Editing a nanobody against a bacterial isomerase

The starting design was a 122-residue nanobody (VHH) that sat across a helical patch and a neighbouring strand of its target, bacterial (4S)-4-hydroxy-5-phosphonooxypentane-2,3-dione isomerase. All structures and binding effects described here were predicted by computation, and none was measured in a laboratory.

Target sequence: MYAVTVRFEINPETADAFLDLMRQNARASVRDEPGCHQFDVCTDADRPGEVFLYEIYDDRAAFEAHLTTAHFISFEAASAPFVSDKQVQCFARVDQ

Starting nanobody sequence: QVQLVESGGGLVQAGGSLRLSCAASGSGLYVLLWGWYRQAPGKQRELVAVINKNGSPIYADSVEGRSTISSDNAKNTVYLQLSSLKPEDTAVYYCNAQGFDLSHPYILKQYWGQGTQVTVSS

The predicted pose of the binder on its target:
């Protein structure tokens, strides 16, 4: 298993629009990508400008395939105005 | 520091062609996905084309059939060939790369170029 964590800083005033786009991407990832097993969208009401993703893939190649999907590319293009920072970290080992 | 540098923009007549280039400066970048985006005055930035490291492209509908994206991974360079240019293609074109910096191989980074102006006259 290959884990990917993403930390977003977003505009809190437009967080609902961002989260709508993110939920569509998350649902399409688990539904349409055989190599994507989990795609959690994490938020806290006390921190409305922060969104955290926890994603699980078969391997690095499956994560690389995710980056070329239509749903990911659509998300990237539409969400760009809402995001002030994005940090992506990858982990080659997941103990479950 | 990795930087993306676009070139090849300029003024061109409608119906003409243009080849944009973008090179990653600096060593140690392993690129997974190259992209070209554009932003016309008063509009949001939009996708033009992307290509993965395996050479599989995806194009926006607005440039379908009129564009070719390609990459030279040995040179860390991406190209966009535009043909049958229209005044509506007038925009600043931005290069994008997503990849791993070999000094930090566990962090996927995204890089943007400064942009190159393309102006299509009627």
């Amino acid at each position: 298993m290959y884990a990917v964590t993403v930390r977003f800083e977003i505009n809190p005033e437009t967080a609902d629009a961002f989260l709508d786009l993110m939920r569509q991407n998350a649902r399409a990832s688990v539904r349409d990508e055989p190599g994507c097993h989990q795609f959690d969208v994490c938020t806290d009401a006390d921190r409305p400008g922060e969104v955290f993703l926890y994603e699980i893939y078969d391997d690095r190649a499956a994560f690389e395939a995710h980056l070329t999907t239509a749903h990911f590319i659509s998300f990237e293009a539409a969400s760009a105005p809402f995001v002030s920072d994005k940090q992506v970290q990858c982990f080659a080992r997941v103990d479950q | 520091q990795v930087q993306l540098v676009e070139s090849g923009g300029g003024l061109v007549q409608a119906g003409g062609s243009l080849r944009l280039s973008c090179a990653a400066s600096g060593s140690g970048l392993y690129v997974l996905l190259w992209g070209w985006y554009r932003q016309a005055p008063g509009k949001q930035r939009e996708l033009v084309a992307v290509i993965n490291k395996n050479g599989s492209p995806i194009y926006a509908d607005s440039v379908e059939g009129r564009s070719t994206i390609s990459s030279d991974n040995a040179k860390n360079t991406v190209y966009l060939q535009l043909s049958s240019l229209k005044p509506e293609d007038t925009a600043v074109y931005y290069c994008n790369a997503q990849g791993f910096d070999l000094s930090h191989p566990y962090i996927l980074k995204q890089y943007w170029g400064q942009g190159t102006q393309v102006t299509v006259s009627s």

Residues were numbered sequentially along each chain, without an antibody scheme. In the binder's CDR1 loop, Tyr30 rested on target Arg60, and Leu32 on target Glu64 and Leu67. In CDR2, Asn52 met target Thr68 and Lys53 formed a salt bridge with target Glu64, while Val50 and Ile58 joined framework Leu47 around target Ile73. In CDR3, Gln98 hydrogen-bonded to target Glu76, Phe100 lay against target Arg60 and Cys90, and Leu108 against target Phe63, Leu67 and Val88. Binder Tyr106 and Leu108 also made backbone hydrogen bonds to the target strand, at Cys90 and Val88 respectively.

Step 1. The read on p.Tyr106Asp was probably no real difference in predicted affinity. Aspartate kept this CDR3 position's backbone bond to target Cys90 and added a hydrogen bond to target Gln89. New polar bonds often yield little, because they replace bonds to water. The starting sequence remained the working design.

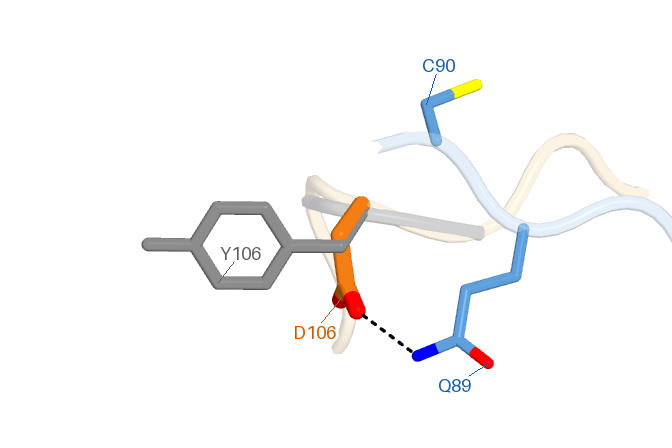
The p.Tyr106Asp edit beside target Gln89 and Cys90, with the old side chain gray, the new one orange and target residues blue. In every panel, a dashed line is a polar contact in that particular model; the text counts only contacts that most of the models share.

Step 2. On a quick pass, p.Leu33Asp seemed to hurt predicted binding badly. This CDR1 leucine had only grazed target Leu67 and Thr68, yet the variant could not be placed reliably on the target. Such light contacts did not explain the loss, though burying a charge may have been costly. Leucine stayed.

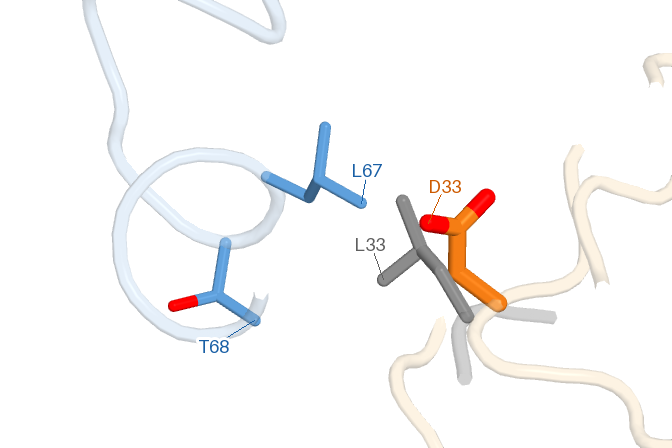
The p.Leu33Asp edit with target Leu67 and Thr68.

Step 3. When p.Leu32Asn, p.Phe100Arg and p.Tyr106Pro were made together, computed binding stayed put. Binder Asn32 kept target Leu67 but left Glu64. Binder Arg100 traded aromatic packing for a salt bridge to target Glu64, close to the like charge of target Arg60. Pro106, which has no backbone NH, lost the bond to target Cys90. The pose shifted, bringing framework Tyr37 onto target Ala77, Ala80 and Pro81, while binder Val50 and Asn52 lost packing and Leu108 lost its backbone bond. Gains and losses plausibly cancelled, and nothing was kept.

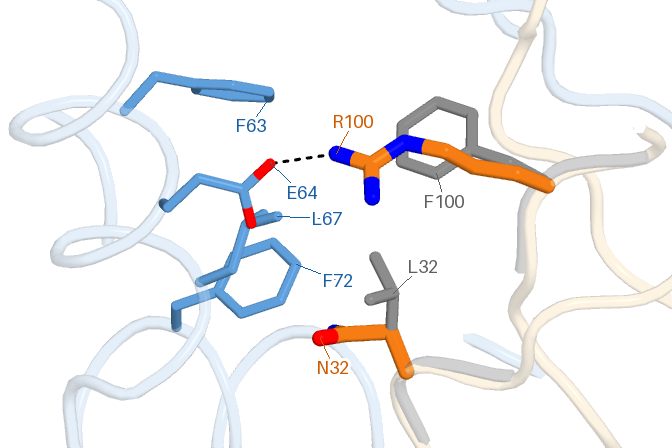
The p.Phe100Arg and p.Leu32Asn edits near target Phe63, Glu64, Leu67 and Phe72, with the old binder laid onto the new pose.

Step 4. The flag on p.Tyr30Leu, p.Ile58Glu and p.Tyr106Lys was a predicted affinity loss. In CDR1, Leu30 hardly reached target Arg60, where tyrosine had rested. In CDR2, Glu58 put a charge against hydrophobic target Ile73, while CDR3 Lys106 preserved the backbone bond. Either of the first two changes could have been responsible, but neither was tried alone. All three were dropped.

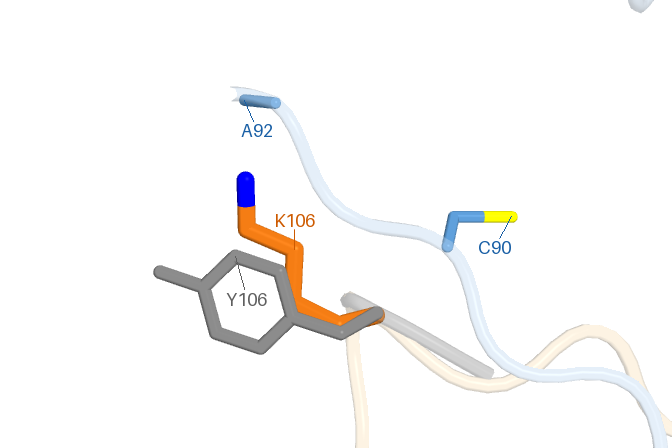
The p.Tyr106Lys edit with target Cys90 and Ala92.

Step 5. Against the working design, the p.Ile58Tyr variant tied on predicted affinity. The ring still covered target Ile73 and also reached Ala70. The extra contact apparently added little to what isoleucine supplied, and the edit was not kept.

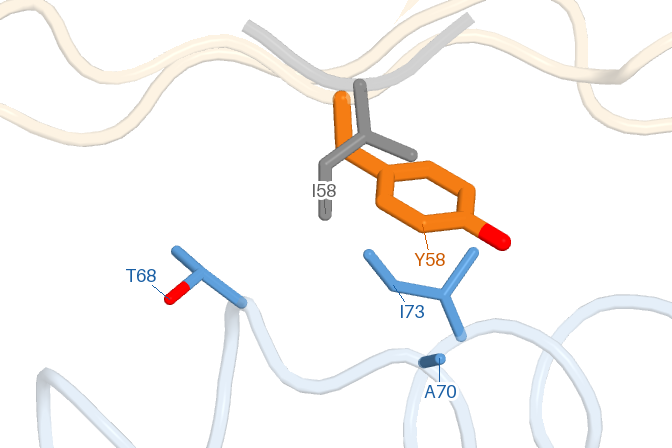
The p.Ile58Tyr edit near target Thr68, Ala70 and Ile73.

Step 6. The read on p.Asn52Leu was a loss in modelled affinity. Leucine met target Thr68 as asparagine had, but binder Val50 came off target Ile73 and binder Lys53 lost its salt bridge to target Glu64. The bulkier side chain may have unsettled its CDR2 neighbours. Asparagine stayed.

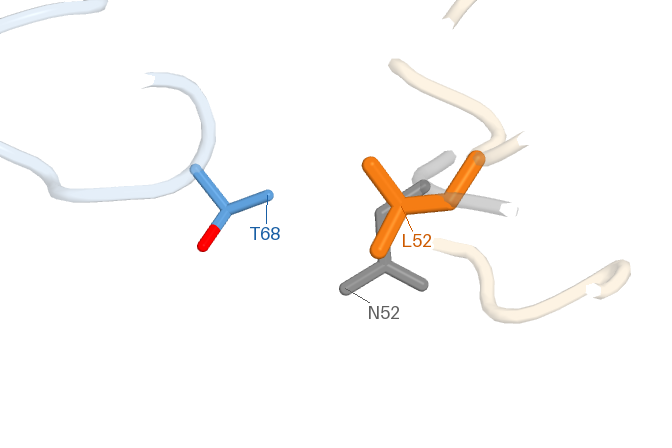
The p.Asn52Leu edit beside target Thr68.

Step 7. On a quick pass, p.Tyr106Asn seemed neutral for predicted binding. The bond to target Cys90 survived, as it had with aspartate, suggesting that the backbone mattered more here than the ring. The working design was unchanged.

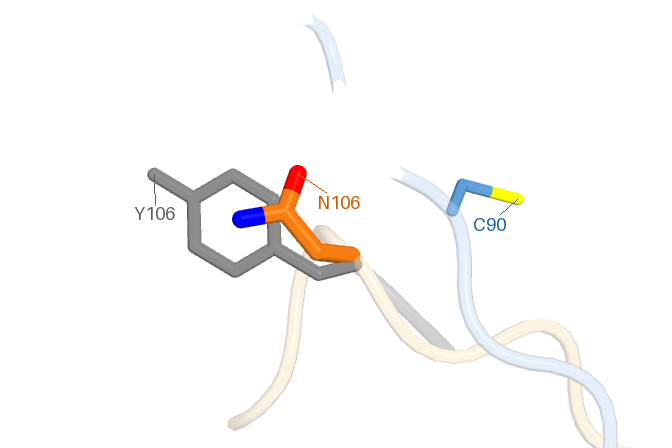
The p.Tyr106Asn edit beside target Cys90.

Step 8. When p.Leu32Asn was made alone, predicted binding went up. Asparagine stayed on target Leu67 but left Glu64, and the nanobody shifted. Binder Leu33 now lay against target Glu76, while framework Tyr37 met target Ala80 and hydrogen-bonded to the backbone of target Ala77. In exchange, binder Val50 left target Ile73, binder Asn52 left target Thr68, and the Lys53 salt bridge broke. The new seating probably supplied the gain, which the accompanying edits in step 3 had apparently offset. This variant became the working design.

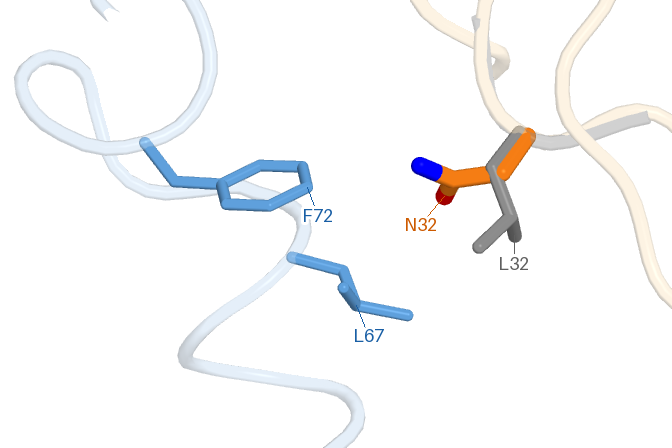
The p.Leu32Asn edit near target Leu67 and Phe72, with the old binder laid onto the new pose.

Step 9. The flag on p.Ile107Gln was no real change in computed affinity. Both side chains at this CDR3 position only brushed target Val88, which probably explained the tolerance. Binder Leu108 picked up contact with target Leu67 without evident benefit, and the edit was set aside.

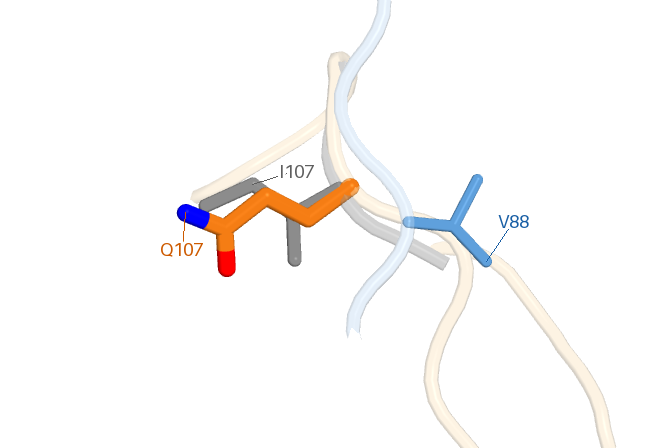
The p.Ile107Gln edit beside target Val88.

Step 10. Against the working design, the variant with p.Asn52Pro and p.Leu108Tyr lost on predicted affinity. Proline kept the contact with target Ile73 that Asn52 made in the shifted pose. Tyrosine kept leucine's contact with target Val88 and added Leu67 and Phe72, so lost packing did not explain the result. Proline may have strained CDR2, or the polar-tipped ring may have suited this hydrophobic patch poorly. Both were dropped.

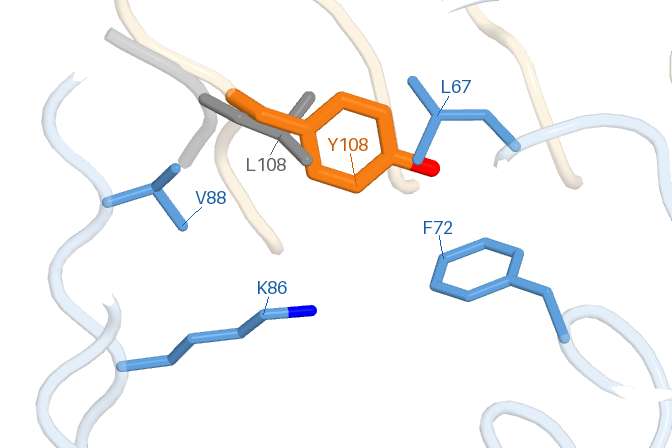
The p.Leu108Tyr edit among target Leu67, Phe72, Lys86 and Val88.

Step 11. The read on p.Asn54His, p.Tyr106Gly and p.Ile107Val was a loss in predicted affinity. In CDR2, His54 settled on target Thr68, which asparagine had only skimmed. Binder Gly106 kept the bond to target Cys90, and Val107 remained marginal at target Val88. The contacts showed no clear cause, although glycine could have loosened CDR3. None was carried forward.

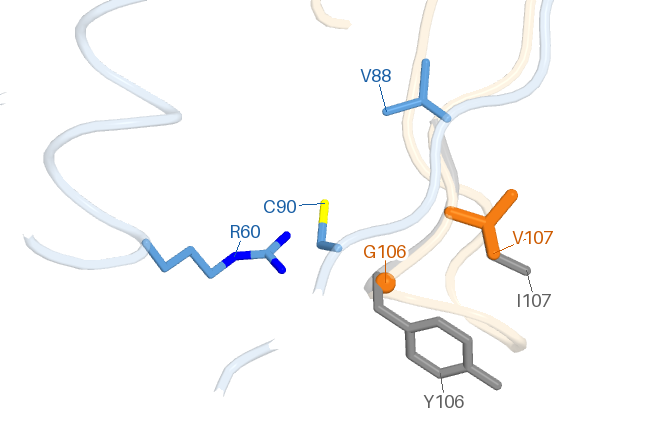
The p.Tyr106Gly and p.Ile107Val edits with target Arg60, Val88 and Cys90.

Step 12. On a quick pass, p.Leu33Tyr with p.Phe100Arg seemed to hurt modelled binding severely. Binder Leu33 had been lying against target Ile73 and Glu76, and binder Phe100 against target Phe63 and Leu67. The variant had no trustworthy pose, so crowding at position 33 and a charge facing hydrophobic residues at 100 were only possible explanations. The pair was discarded.

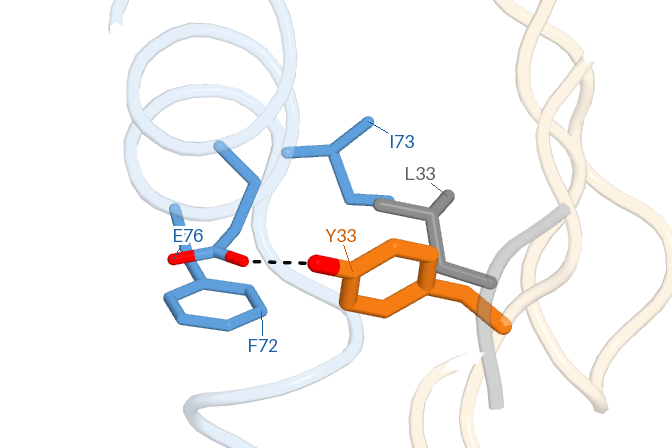
The p.Leu33Tyr edit near target Phe72, Ile73 and Glu76.

Step 13. When p.Phe100Trp, p.Tyr106Asn and p.Gln110Asp were made in CDR3, predicted binding went up. The larger Trp100 ring kept target Phe63 and Leu67 and extended to Arg60 and Cys90. Binder Asn106 added packing to its backbone bond with target Cys90. Binder Gln110 had scarcely touched target Glu76 and Lys86, whereas aspartate formed a salt bridge with that lysine despite the nearby glutamate. Binder Gln98 and Leu108 also gained contact with target Phe72 and Leu67 respectively. Broader aromatic cover and the charge pair were plausible contributors, but neither was isolated. All three edits entered the working design.

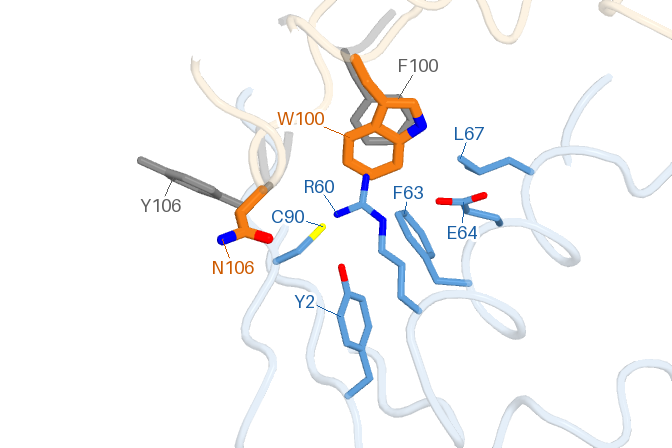
The p.Phe100Trp and p.Tyr106Asn edits with target Tyr2, Arg60, Phe63, Glu64, Leu67 and Cys90.

Step 14. The flag on p.Pro105Lys, p.Asn106Ser and p.Leu108Phe was a computed affinity loss. In CDR3, Lys105 gave up proline's backbone hydrogen bond to target Arg60, and Ser106 only grazed target Cys90. Phe108 added target Phe63 to leucine's packing but lost the backbone bond to Val88. Contacts elsewhere were both gained and lost. The loop's missing backbone bonds were a likely cause, and the edits were dropped.

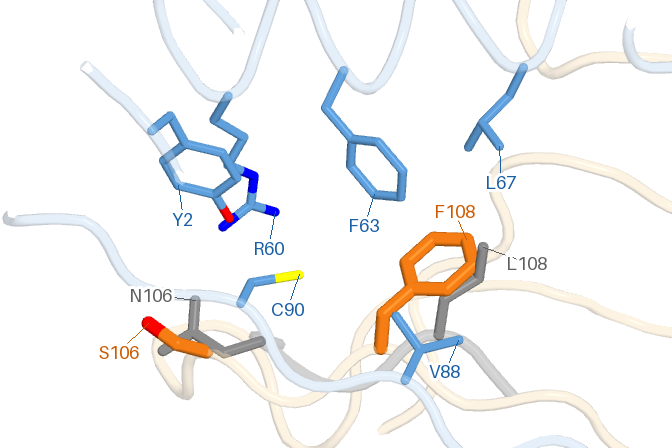
The p.Leu108Phe and p.Asn106Ser edits with target Tyr2, Arg60, Phe63, Leu67, Val88 and Cys90.

Step 15. Against the working design, the variant with p.Asn52Leu, p.Gln98Lys and p.Leu108Val lost heavily on predicted affinity. The edits removed asparagine from target Ile73, glutamine from target Phe72 and Glu76, and leucine from target Leu67 and Val88. No dependable pose emerged to show what replaced those contacts or which edit mattered most. None was kept.

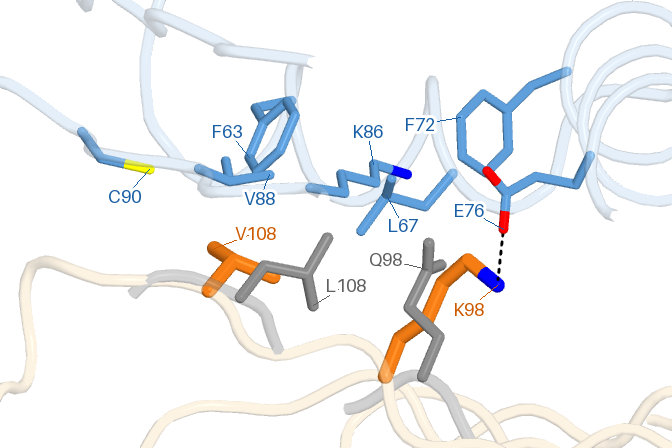
The p.Gln98Lys and p.Leu108Val edits with target Phe63, Leu67, Phe72, Glu76, Lys86, Val88 and Cys90.

Step 16. The read on p.Leu33Thr with p.Val50Leu was a large loss in predicted affinity. The shorter Thr33 no longer held target Ile73 or Glu76. Binder position 50 moved from target Ala77 to Ile73, while binder Gln98 left target Phe72 and binder Leu108 gained target Phe63. Together with steps 2 and 12, this pointed to a need for Leu33, although the edit at 50 could have contributed. Both were discarded.

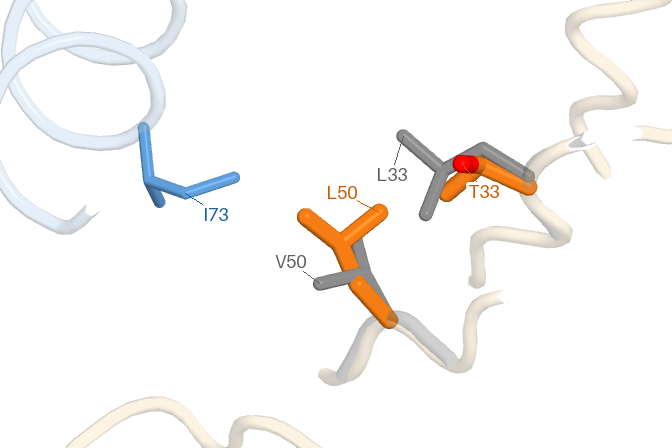
The p.Val50Leu and p.Leu33Thr edits near target Ile73, with the old binder laid onto the new pose.

Step 17. On a quick pass, p.Asn106Arg seemed neutral for computed binding. Arginine retained both the backbone bond and the packing at target Cys90, again suggesting that side-chain size and charge mattered little here. Asparagine stayed.

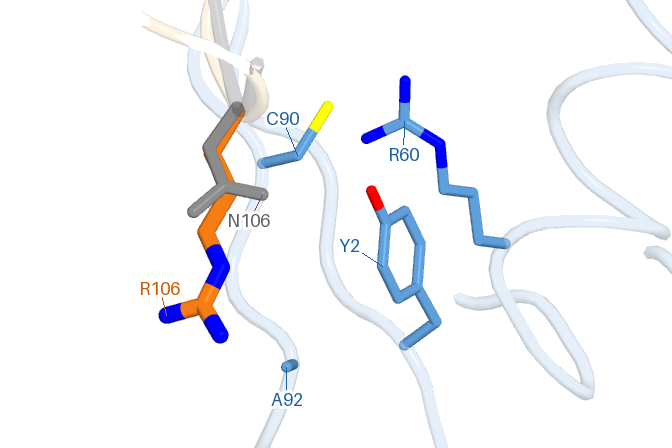
The p.Asn106Arg edit with target Tyr2, Arg60, Cys90 and Ala92.

Step 18. When p.Asn52Ser and p.Ile107Gln were made, predicted binding went up. Serine drew back from target Ile73, glutamine still only brushed target Val88, and binder Leu108 lost its backbone bond to that valine, so the contacts did not account for the gain. Because p.Ile107Gln had been neutral in step 9, serine was the likelier contributor, perhaps by easing crowding in CDR2, though the background had since changed. Both edits joined the working design.

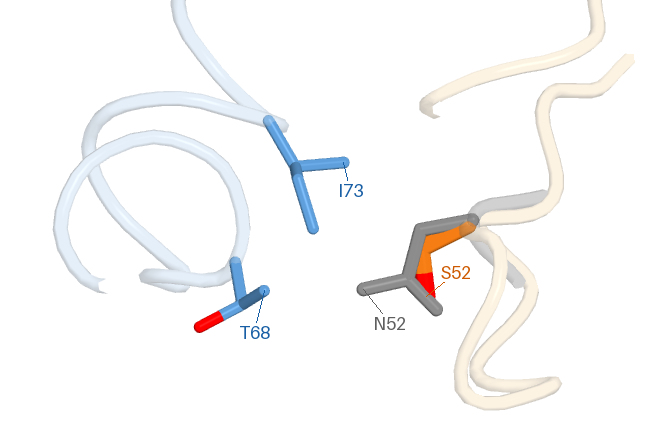
The p.Asn52Ser edit near target Thr68 and Ile73.

Step 19. The flag on p.Tyr30Arg with p.Ser56Thr was no real change in predicted affinity. Neither original residue had a lasting target contact in the working design. Binder Arg30 gained a salt bridge to target Glu64 but approached target Arg60, so attraction and repulsion may have balanced. Thr56 in CDR2 remained unengaged, and neither edit was kept.

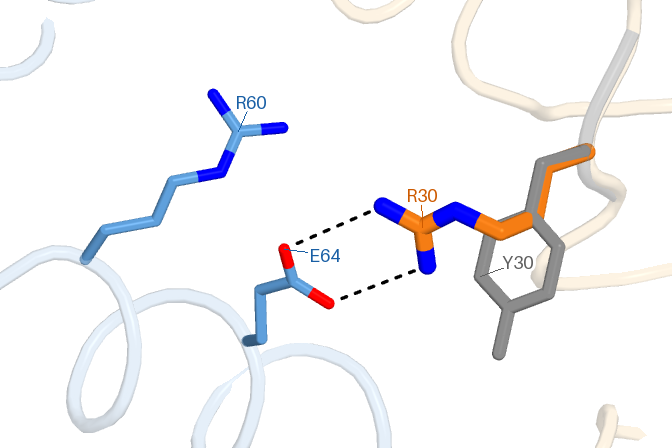
The p.Tyr30Arg edit beside target Arg60 and Glu64.

The best design was the one from step 18, carrying p.Leu32Asn, p.Asn52Ser, p.Phe100Trp, p.Tyr106Asn, p.Ile107Gln and p.Gln110Asp. It was predicted to bind far better than the start, and its interface was modelled with confidence.

Final nanobody sequence: QVQLVESGGGLVQAGGSLRLSCAASGSGLYVNLWGWYRQAPGKQRELVAVISKNGSPIYADSVEGRSTISSDNAKNTVYLQLSSLKPEDTAVYYCNAQGWDLSHPNQLKDYWGQGTQVTVSS

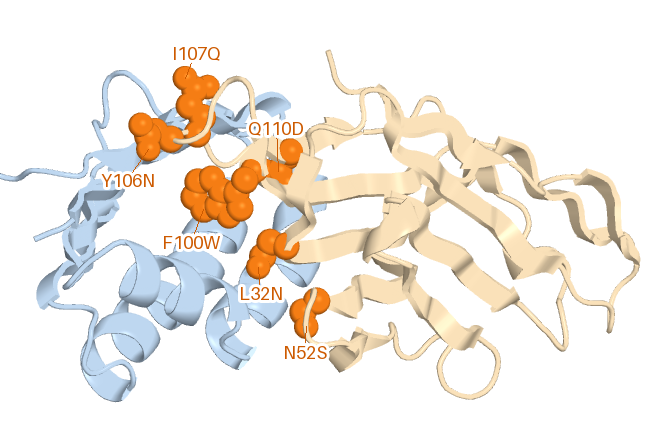
The whole final complex, with the target pale blue, the binder pale orange and side chains that differ from the start as orange spheres.

Overall, the predictions favoured a binder that covered the target's helices with well-fitted hydrophobic side chains: Trp100 over target Phe63 and Leu67, Leu108 between target Leu67 and Val88, and Leu33 and Ile58 on target Ile73. Small, polar Asn32 favoured a seating that ended with binder Leu47 and Val50 on target Ala77, and framework Tyr37 and Trp112 on target Ala80. Polar links ran from binder Gln98 to target Glu76, from binder Asp110 to target Lys86, and from the backbones of binder Pro105 and Asn106 to target Arg60 and Cys90. Binder position 106 accepted varied side chains, 107 accepted a polar one, and 52 appeared to prefer a small one.

The predictions disfavoured every variant that replaced binder Leu33 or Leu108, or put leucine or proline at 52, although most of these carried other edits too. Arginine placed near target Glu64 brought no net gain, probably because target Arg60 lay alongside, and extra contacts alone did not reliably improve predicted binding.